# Side-chain swaps in a minibinder against an Undibacterium effector binding domain

The starting design is a 91-residue minibinder that sets a four-stranded sheet, its loops and part of a helix against an effector binding domain-containing protein from Undibacterium. All structures and binding outcomes here are computed, and none has been measured.

Target sequence, possibly one domain of the protein: MKQQQIAGFYVSGPCVRTTNAAETGPNGRIPGLWGSFFASQPDLSQSMYGVYSHYASDLHGEFNVTAGVKADIDTTPGVHIQSGSYLAFPAQGTMPDAIIQTWQTIWEHFAQQHDYERAYGTDFEEYLGPESGIIYIGIKPRSV

Starting design: MLAELEKDGRRLFVFLHPTQSGAKTAVIGSYEEPGRPRVVAFNYLQVSDEVYERVKRLAEEIRRGDESDFDRLAEELERLADEVEEELRRQ

Folding the sequences together gives this model.
């Protein structure tokens, strides 16, 4: 896990609005999102991104998910990844287990008190290869 | 995570994606010329554990495979896609 400054960039691809609660059931919207992304036949030589954005509140509220690739032009639909401070959590190994474990590590990390907290601006997953990815969680200084 | 295999402009893939909620999304598919793409997306709650384990095995075979495996894996992918779609229809 590593703290990084990320310059913002645009991710172009389809988007849905959902909740974490909805996604734990059989009628979640995220599978259809990725289905739409792949049906568009994207350039798979680029890294793919899953972007969580437009949080209504925190992890318990509504948010947007965008499935896409980095783009030089703000094409619709898409999302800007906010410039700012992030914690980068690498996921290496057999999938999907490596990514599942990485999300568990993230939840455990933020269950502890730090001098920072989640910003709830943009969070994103970068898919680098069949056994390699990184999850980036936006952070801000903790309110005292 | 994307496992993919290409031969002569044709492509097979499996994408396995757990969400921040912990739900597991899978996509299996093919891009074949001159045919239209086939794409089946689901989460593991929509299919039996046996089918989901077969999806994970297919992902590993595609990751490890090369062009000589392409036709065999394409047939496996099509059969598995049919089974997933059948289970989704029973929902």
């Amino acid at each position: 896990m590593k703290q990084q400054q990320i310059a913002g960039f645009y991710v172009s691809g389809p988007c849905v609005r959902t909740t974490n609660a909805a996604e734990t059931g059989p009628n979640g919207r995220i599978p259809g999102l990725w289905g739409s992304f792949f049906a568009s036949q994207p350039d798979l030589s680029q890294s793919m991104y899953g972007v969580y954005s437009h949080y209504a509140s925190d992890l318990h509220g509504e948010f947007n998910v965008t499935a896409g690739v980095k783009a030089d032009i703000d094409t619709t639909p898409g999302v800007h990844i906010q410039s700012g401070s992030y914690l980068a959590f690498p996921a290496q190994g057999t999938m999907p287990d490596a990514i599942i474990q990485t999300w568990q590590t993230i939840w455990e990390h933020f269950a502890q008190q730090h001098d920072y907290e989640r910003a709830y601006g943009t969070d994103f997953e970068e898919y680098l290869g069949p056994e390699s990815g990184i999850i980036y969680i936006g952070i801000k200084p903790r309110s005292v | 995570m994307l496992a993919e295999l290409e031969k002569d402009g044709r492509r097979l893939f499996v994408f396995l994606h757990p969400t921040q909620s912990g739900a597991k999304t899978a996509v299996i598919g093919s891009y074949e010329e001159p045919g239209r793409p086939r794409v089946v997306a689901f989460n593991y709650l929509q299919v039996s554990d046996e089918v989901y384990e077969r999806v994970k095995r297919l992902a590993e075979e595609i990751r490890r495979g090369d062009e000589s495996d392409f036709d065999r894996l394409a047939e496996e992918l099509e059969r598995l896609a049919d089974e997933v779609e059948e289970e989704l229809r029973r929902q």

The binder's Leu2, Phe13, Phe15, Val27, Tyr31 and Val39 gather around target Phe38, with Phe15 and Val27 also reaching target Trp34. Binder His17 hydrogen-bonds to target Glu125 and Tyr127, and the loop carrying Gln20 sits against target Tyr52, Trp103 and Trp107. From the binder's helix, Arg63 forms a salt bridge with target Glu131.

Each variant is built on the best design so far, the incumbent, and compared with it. Swaps always refer to binder residues.

## Phe13His

Phe13His is a predicted loss for binding. This second-strand position leans on target Phe38 with either ring, while binder His17 loses its close packing with target Glu125. Histidine is smaller and more polar, so it is probably a poorer partner for an oily phenyl ring. The starting design remains the incumbent.

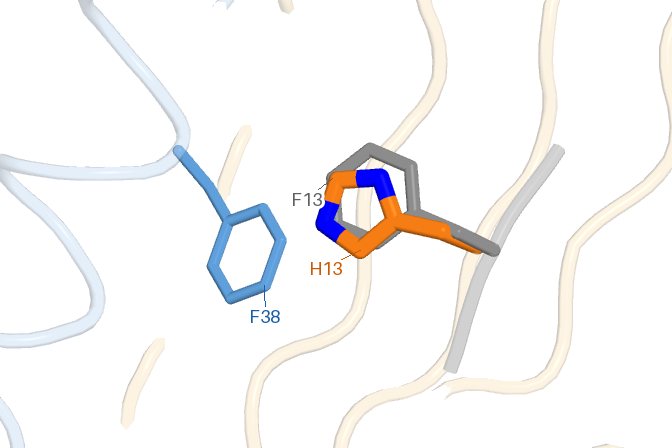
Phe13His beside target Phe38, with the old side chain in gray, the new one in orange and the target in blue. Dashes in these pictures mark polar contacts in a single prediction; the text counts only contacts that most of the models share.

## Phe15Val

The Phe15Val variant is modelled as a weaker binder than the incumbent. From the second strand, Phe15 spans target Trp34, Phe38, Met48 and Tyr127, whereas valine reaches only Phe38. Binder Leu2 also comes away from target Phe38, and binder His17 loses its hydrogen bond to target Glu125. Valine is hydrophobic but seems too short to fill the space, so Phe15 stays.

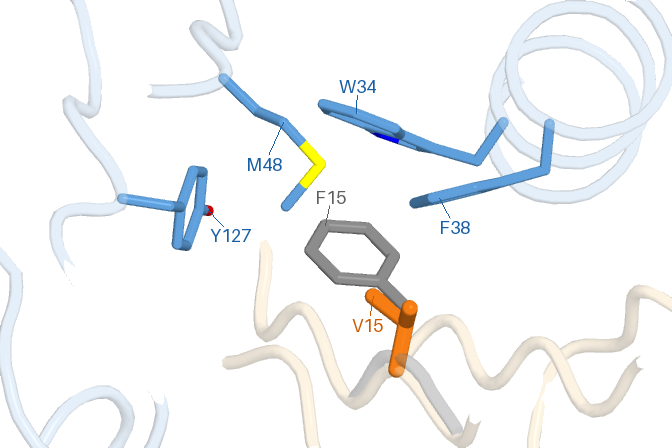
Phe15Val among target Trp34, Phe38, Met48 and Tyr127.

## Gln20Asn

Taken on its own, Gln20Asn is predicted to disfavor binding. The loop glutamine lies against target Asn20, Tyr52 and Trp103, with backbone hydrogen bonds to target Tyr52 and Trp107. Asparagine keeps only the Trp103 contact. Since it offers the same amide on a chain one carbon shorter, reach is probably what seats this loop. The swap is dropped.

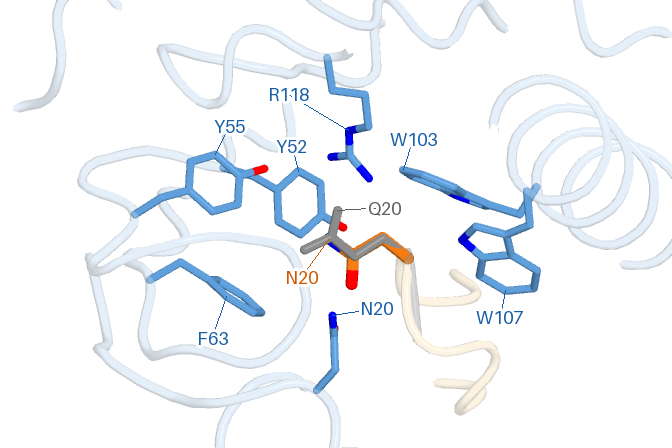
Gln20Asn with target residues including Asn20, Tyr52, Trp103 and Trp107.

## Phe15Tyr

In the Phe15Tyr variant, computed recognition of the target is poorer. The ring still meets target Trp34, Phe38 and Met48, but no longer Tyr127. A hydroxyl adds length and is costly to bury without a partner. Together with the valine result, this suggests a site sensitive to both size and polarity, and phenylalanine is retained.

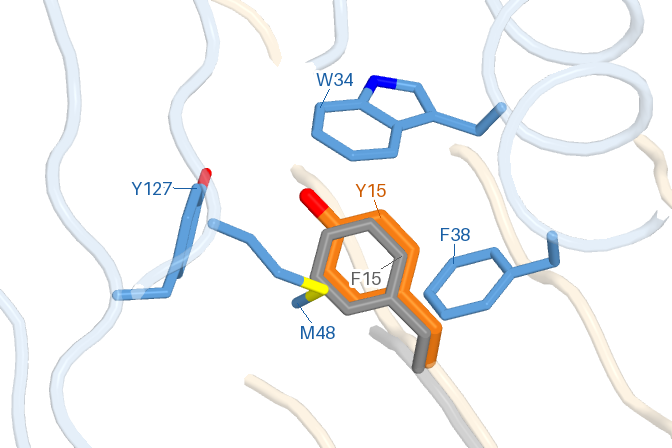
Phe15Tyr among target Trp34, Phe38, Met48 and Tyr127.

## Thr19Gly

Thr19Gly is a predicted gain for binding. Threonine, at the end of the second strand, rests on target Ile30, while glycine only grazes target Tyr52, Trp103 and Glu125. Binder Pro18 gains a backbone hydrogen bond to target Trp103 and binder Met1 reaches target Glu131, although His17 of the binder loses its packing with target Glu125.

Removing a branched side chain may let the neighboring backbone settle against the target, which could be worth more than the lost contacts. This variant becomes the incumbent.

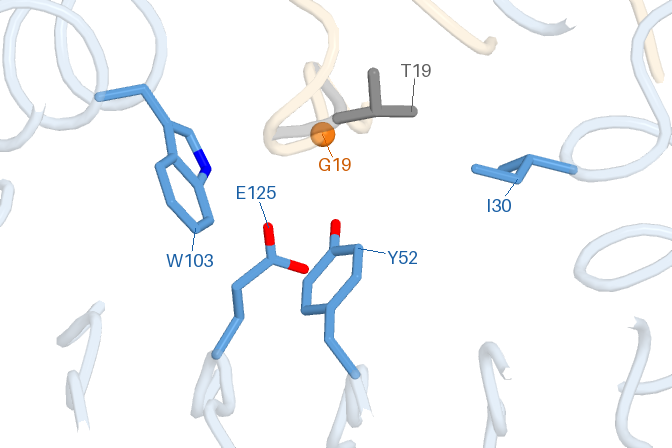
Thr19Gly near target Ile30, Tyr52, Trp103 and Glu125.

## Lys24Glu

The Lys24Glu variant is expected to bind more strongly than the incumbent. Both side chains lie against target Ile100 from the third strand. Elsewhere, binder His17 regains its packing with target Glu125, and binder Thr25 meets target Trp34. A small shift in seating could be involved, but no new charge pair explains the result. Glu24 is carried forward with Gly19.

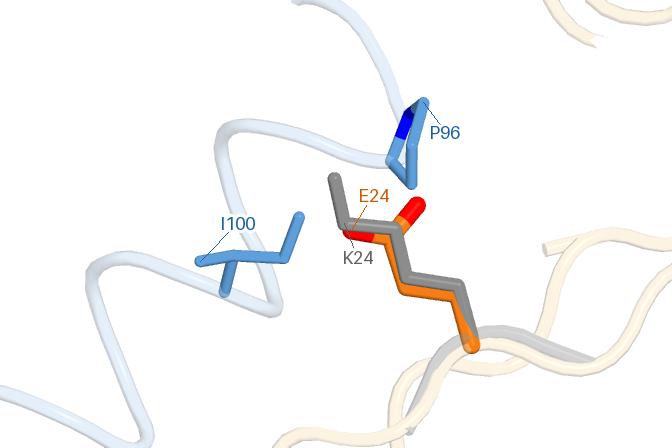
Lys24Glu beside target Pro96 and Ile100.

## Glu4Ala

By itself, Glu4Ala appears binding-neutral in the prediction. This first-strand position only skims target Leu44 before and after, so the glutamate probably has little to contribute. Binder Phe13 and Tyr31 pick up contact with that leucine and binder His17 loosens against target Glu125, with no net benefit. The incumbent keeps Glu4.

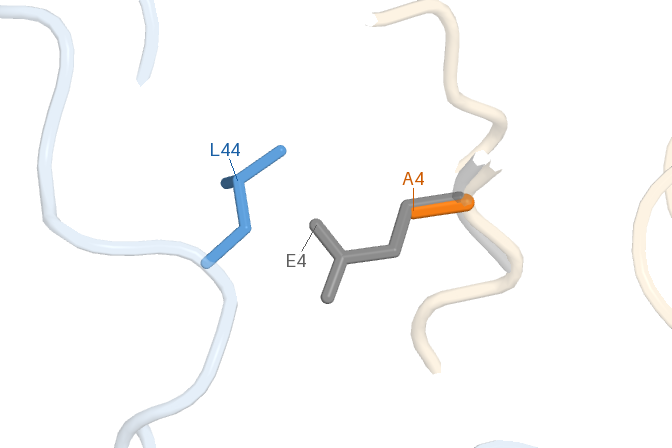
Glu4Ala near target Leu44.

## Phe13Trp + Ala23Leu + Phe42Tyr

With Phe13Trp + Ala23Leu + Phe42Tyr, predicted recognition of the target is far poorer. Trp13 still meets target Phe38, Leu23 on the third strand turns a glancing contact with target Thr24 into a firm one, and position 42 on the fourth strand stays at the fringe of target Pro31.

Binder Tyr31 loses its hydrogen bond to the backbone of target Phe38, and binder Thr25 and Leu45 part from target Trp34 and Gly25, respectively. Every swap adds bulk, which may disturb how the sheet sits, but none can be blamed individually. All are dropped.

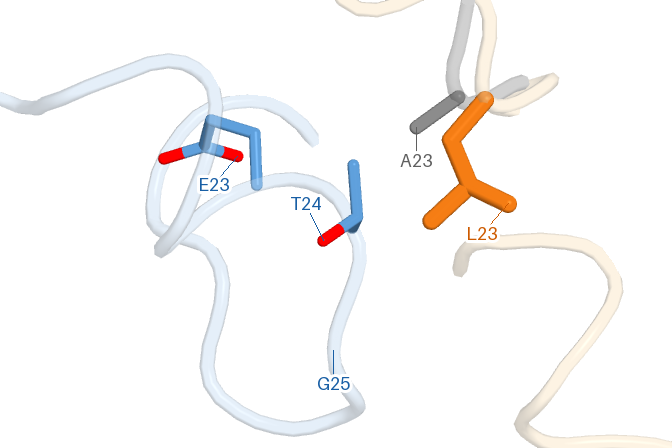
Ala23Leu beside target Glu23, Thr24 and Gly25.

## Arg11Lys + Pro18Ala + Tyr44Arg

Arg11Lys + Pro18Ala + Tyr44Arg is a computed gain for binding. Position 11 on the second strand only brushes target Leu44, and binder loop position 44 has no lasting contact either way. Ala18 gives up proline's contacts with target Pro96 and Ile99 but keeps Ile100 and the backbone hydrogen bond to Trp103.

In the adjoining loop, binder Gln20 now reaches target Leu59, and binder Ser21 forms a backbone hydrogen bond to target Asn20. Against that, binder Asn43 loses its bond to the backbone of target Gly25. Releasing proline's constraint may help the loop fit, though no swap is tested alone. All three enter the incumbent.

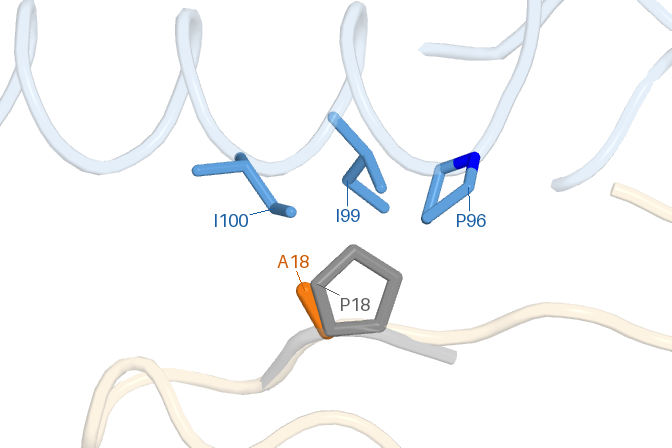
Pro18Ala against target Pro96, Ile99 and Ile100.

## Arg63Lys

The Arg63Lys variant is no different from the incumbent in predicted binding. Lysine preserves the helix's contact with target Pro130 and the salt bridge to target Glu131. Either long, positively charged side chain seems to serve, and Arg63 stays.

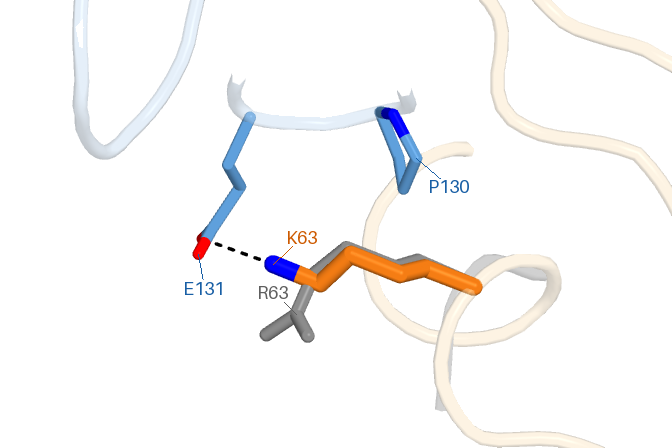
Arg63Lys facing target Pro130 and Glu131.

## Asn43Thr

Taken alone, Asn43Thr is modelled as binding-neutral. In the incumbent, this fourth-strand asparagine sits loosely by target Glu23, Gly25 and Pro31, and threonine settles onto Pro31. Binder Met1 gains contact with target Tyr127, Ser132 and Gly133 as binder His17 loses Tyr127. These changes may offset each other, and the swap is not kept.

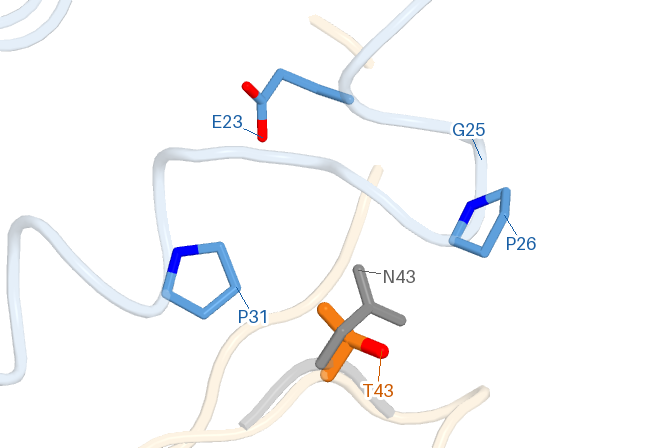
Asn43Thr near target Glu23, Gly25, Pro26 and Pro31.

## Glu60Asn

In the Glu60Asn variant, predicted recognition of the target is unchanged. Glu60 on the binder's helix lies near the similarly charged target Glu131. Asparagine removes that pairing but finds no stable contact. The repulsion may be weak to begin with, perhaps because water screens it. The incumbent stands.

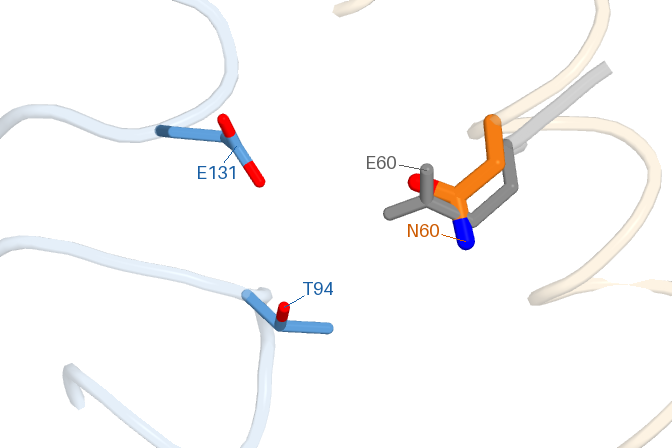
Glu60Asn near target Thr94 and Glu131.

## Asp8Gly + Gly19Asn + Glu24Lys

Asp8Gly + Gly19Asn + Glu24Lys is predicted to be binding-neutral. Loop position 8 makes no consistent contact, Asn19 rests on target Ile30 as threonine did, and Lys24 stays against target Ile100. Binder Met1 and Leu16 gain contacts, while binder His17 leaves target Trp34 and binder Gln20 loses target Leu59 and a hydrogen bond to target Arg118.

Two previously helpful swaps are replaced here at no clear cost. Compensation or the changed background could be responsible, so neither Gly19 nor Glu24 looks indispensable. The incumbent keeps both.

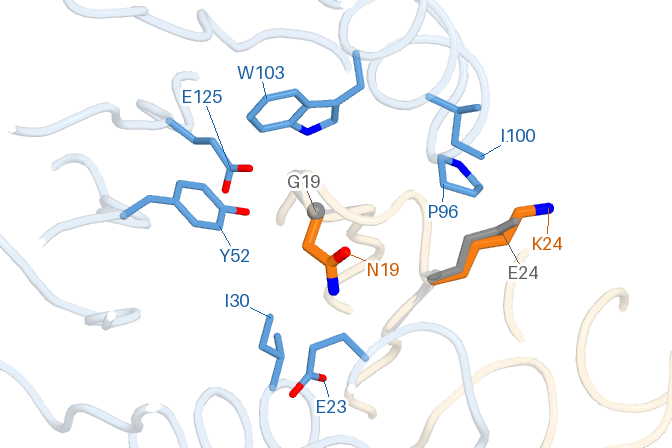
Gly19Asn and Glu24Lys with target residues including Ile30, Tyr52, Ile100 and Trp103.

## Val39Tyr

The Val39Tyr variant is a weaker predicted binder than the incumbent. Valine on the fourth strand fits against Gly35, Phe38 and Ala39 of a target helix. Tyrosine keeps Gly35 and Ala39 but loses Phe38, and binder Tyr31 also stops packing with that residue. The larger ring probably cannot fit this close approach without disturbing its neighbors. Val39 stays.

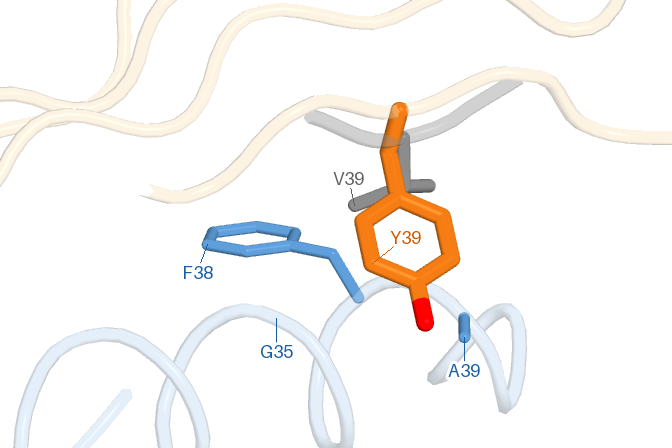
Val39Tyr against target Gly35, Phe38 and Ala39.

## Ala41Gly + Asn43Ala + Lys56Met

Taken together, Ala41Gly + Asn43Ala + Lys56Met appears neutral for computed binding. The fourth-strand positions 41 and 43 make only light contact around target Pro31 before and after trimming. On the helix, methionine meets target Pro96 as lysine does, plausibly because both offer a long nonpolar stretch. None is carried forward.

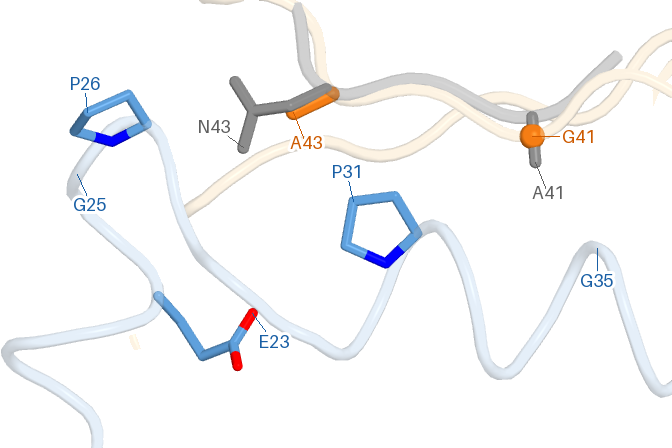
Ala41Gly and Asn43Ala near target Gly25, Pro31 and Gly35.

## Met1Leu + Leu2Tyr + Ala18His

In the Met1Leu + Leu2Tyr + Ala18His variant, modelled recognition of the target is poorer. The first-strand positions keep their partners: target Met95 and Pro130 for Leu1, and target Phe38, Leu44 and Met48 for Tyr2. His18 adds target Ile99 to alanine's contacts.

However, binder Leu16 leaves target Pro96, and binder Gln20 loses target Leu59 and its backbone hydrogen bond to target Trp107. Added bulk may displace the strand and loop, although the swaps cannot be separated. The incumbent is retained.

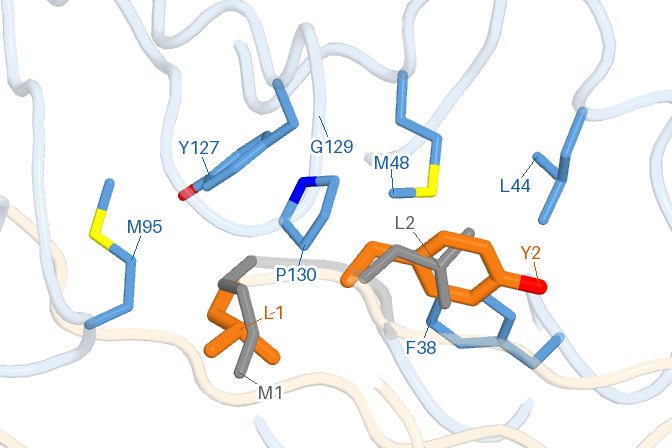
Leu2Tyr and Met1Leu with target residues including Phe38, Leu44, Met48, Met95 and Pro130.

## The resulting design

The best design overall is Arg11Lys + Pro18Ala + Thr19Gly + Lys24Glu + Tyr44Arg. It is predicted to bind far better than the start, and its interface is modelled with confidence.

Final sequence: MLAELEKDGRKLFVFLHAGQSGAETAVIGSYEEPGRPRVVAFNRLQVSDEVYERVKRLAEEIRRGDESDFDRLAEELERLADEVEEELRRQ

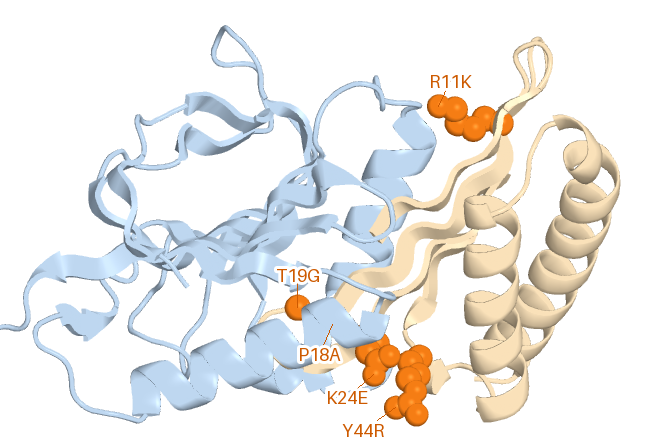
The whole final complex, with the target in pale blue, the binder in pale orange and side chains that differ from the start as orange spheres.

## What this target wants from a binder

The predictions favor a closely fitted hydrophobic surface around target Trp34 and Phe38. That means phenylalanine at binder positions 13 and 15 and a compact valine at 39. Histidine at 13, valine or tyrosine at 15 and tyrosine at 39 each weaken predicted binding.

They also favor glutamine's full reach at binder position 20, with the local backbone hydrogen-bonded to target Tyr52, Trp103 and Trp107. The small Ala18 and Gly19 suit this arrangement, though alanine is supported only as part of a group, and asparagine at 19 is tolerated in another. Glutamate at binder position 24 is preferred to lysine as a single swap, for unclear reasons.

The periphery is more forgiving: binder position 63 takes arginine or lysine opposite target Glu131, and the swaps tried at 4, 41, 43, 56 and 60 make little predicted difference. What the predictions argue against is shortening Phe15 or Gln20, adding polarity to the rings around target Phe38, and adding bulk that gains a local contact while the interface loses hydrogen bonds elsewhere.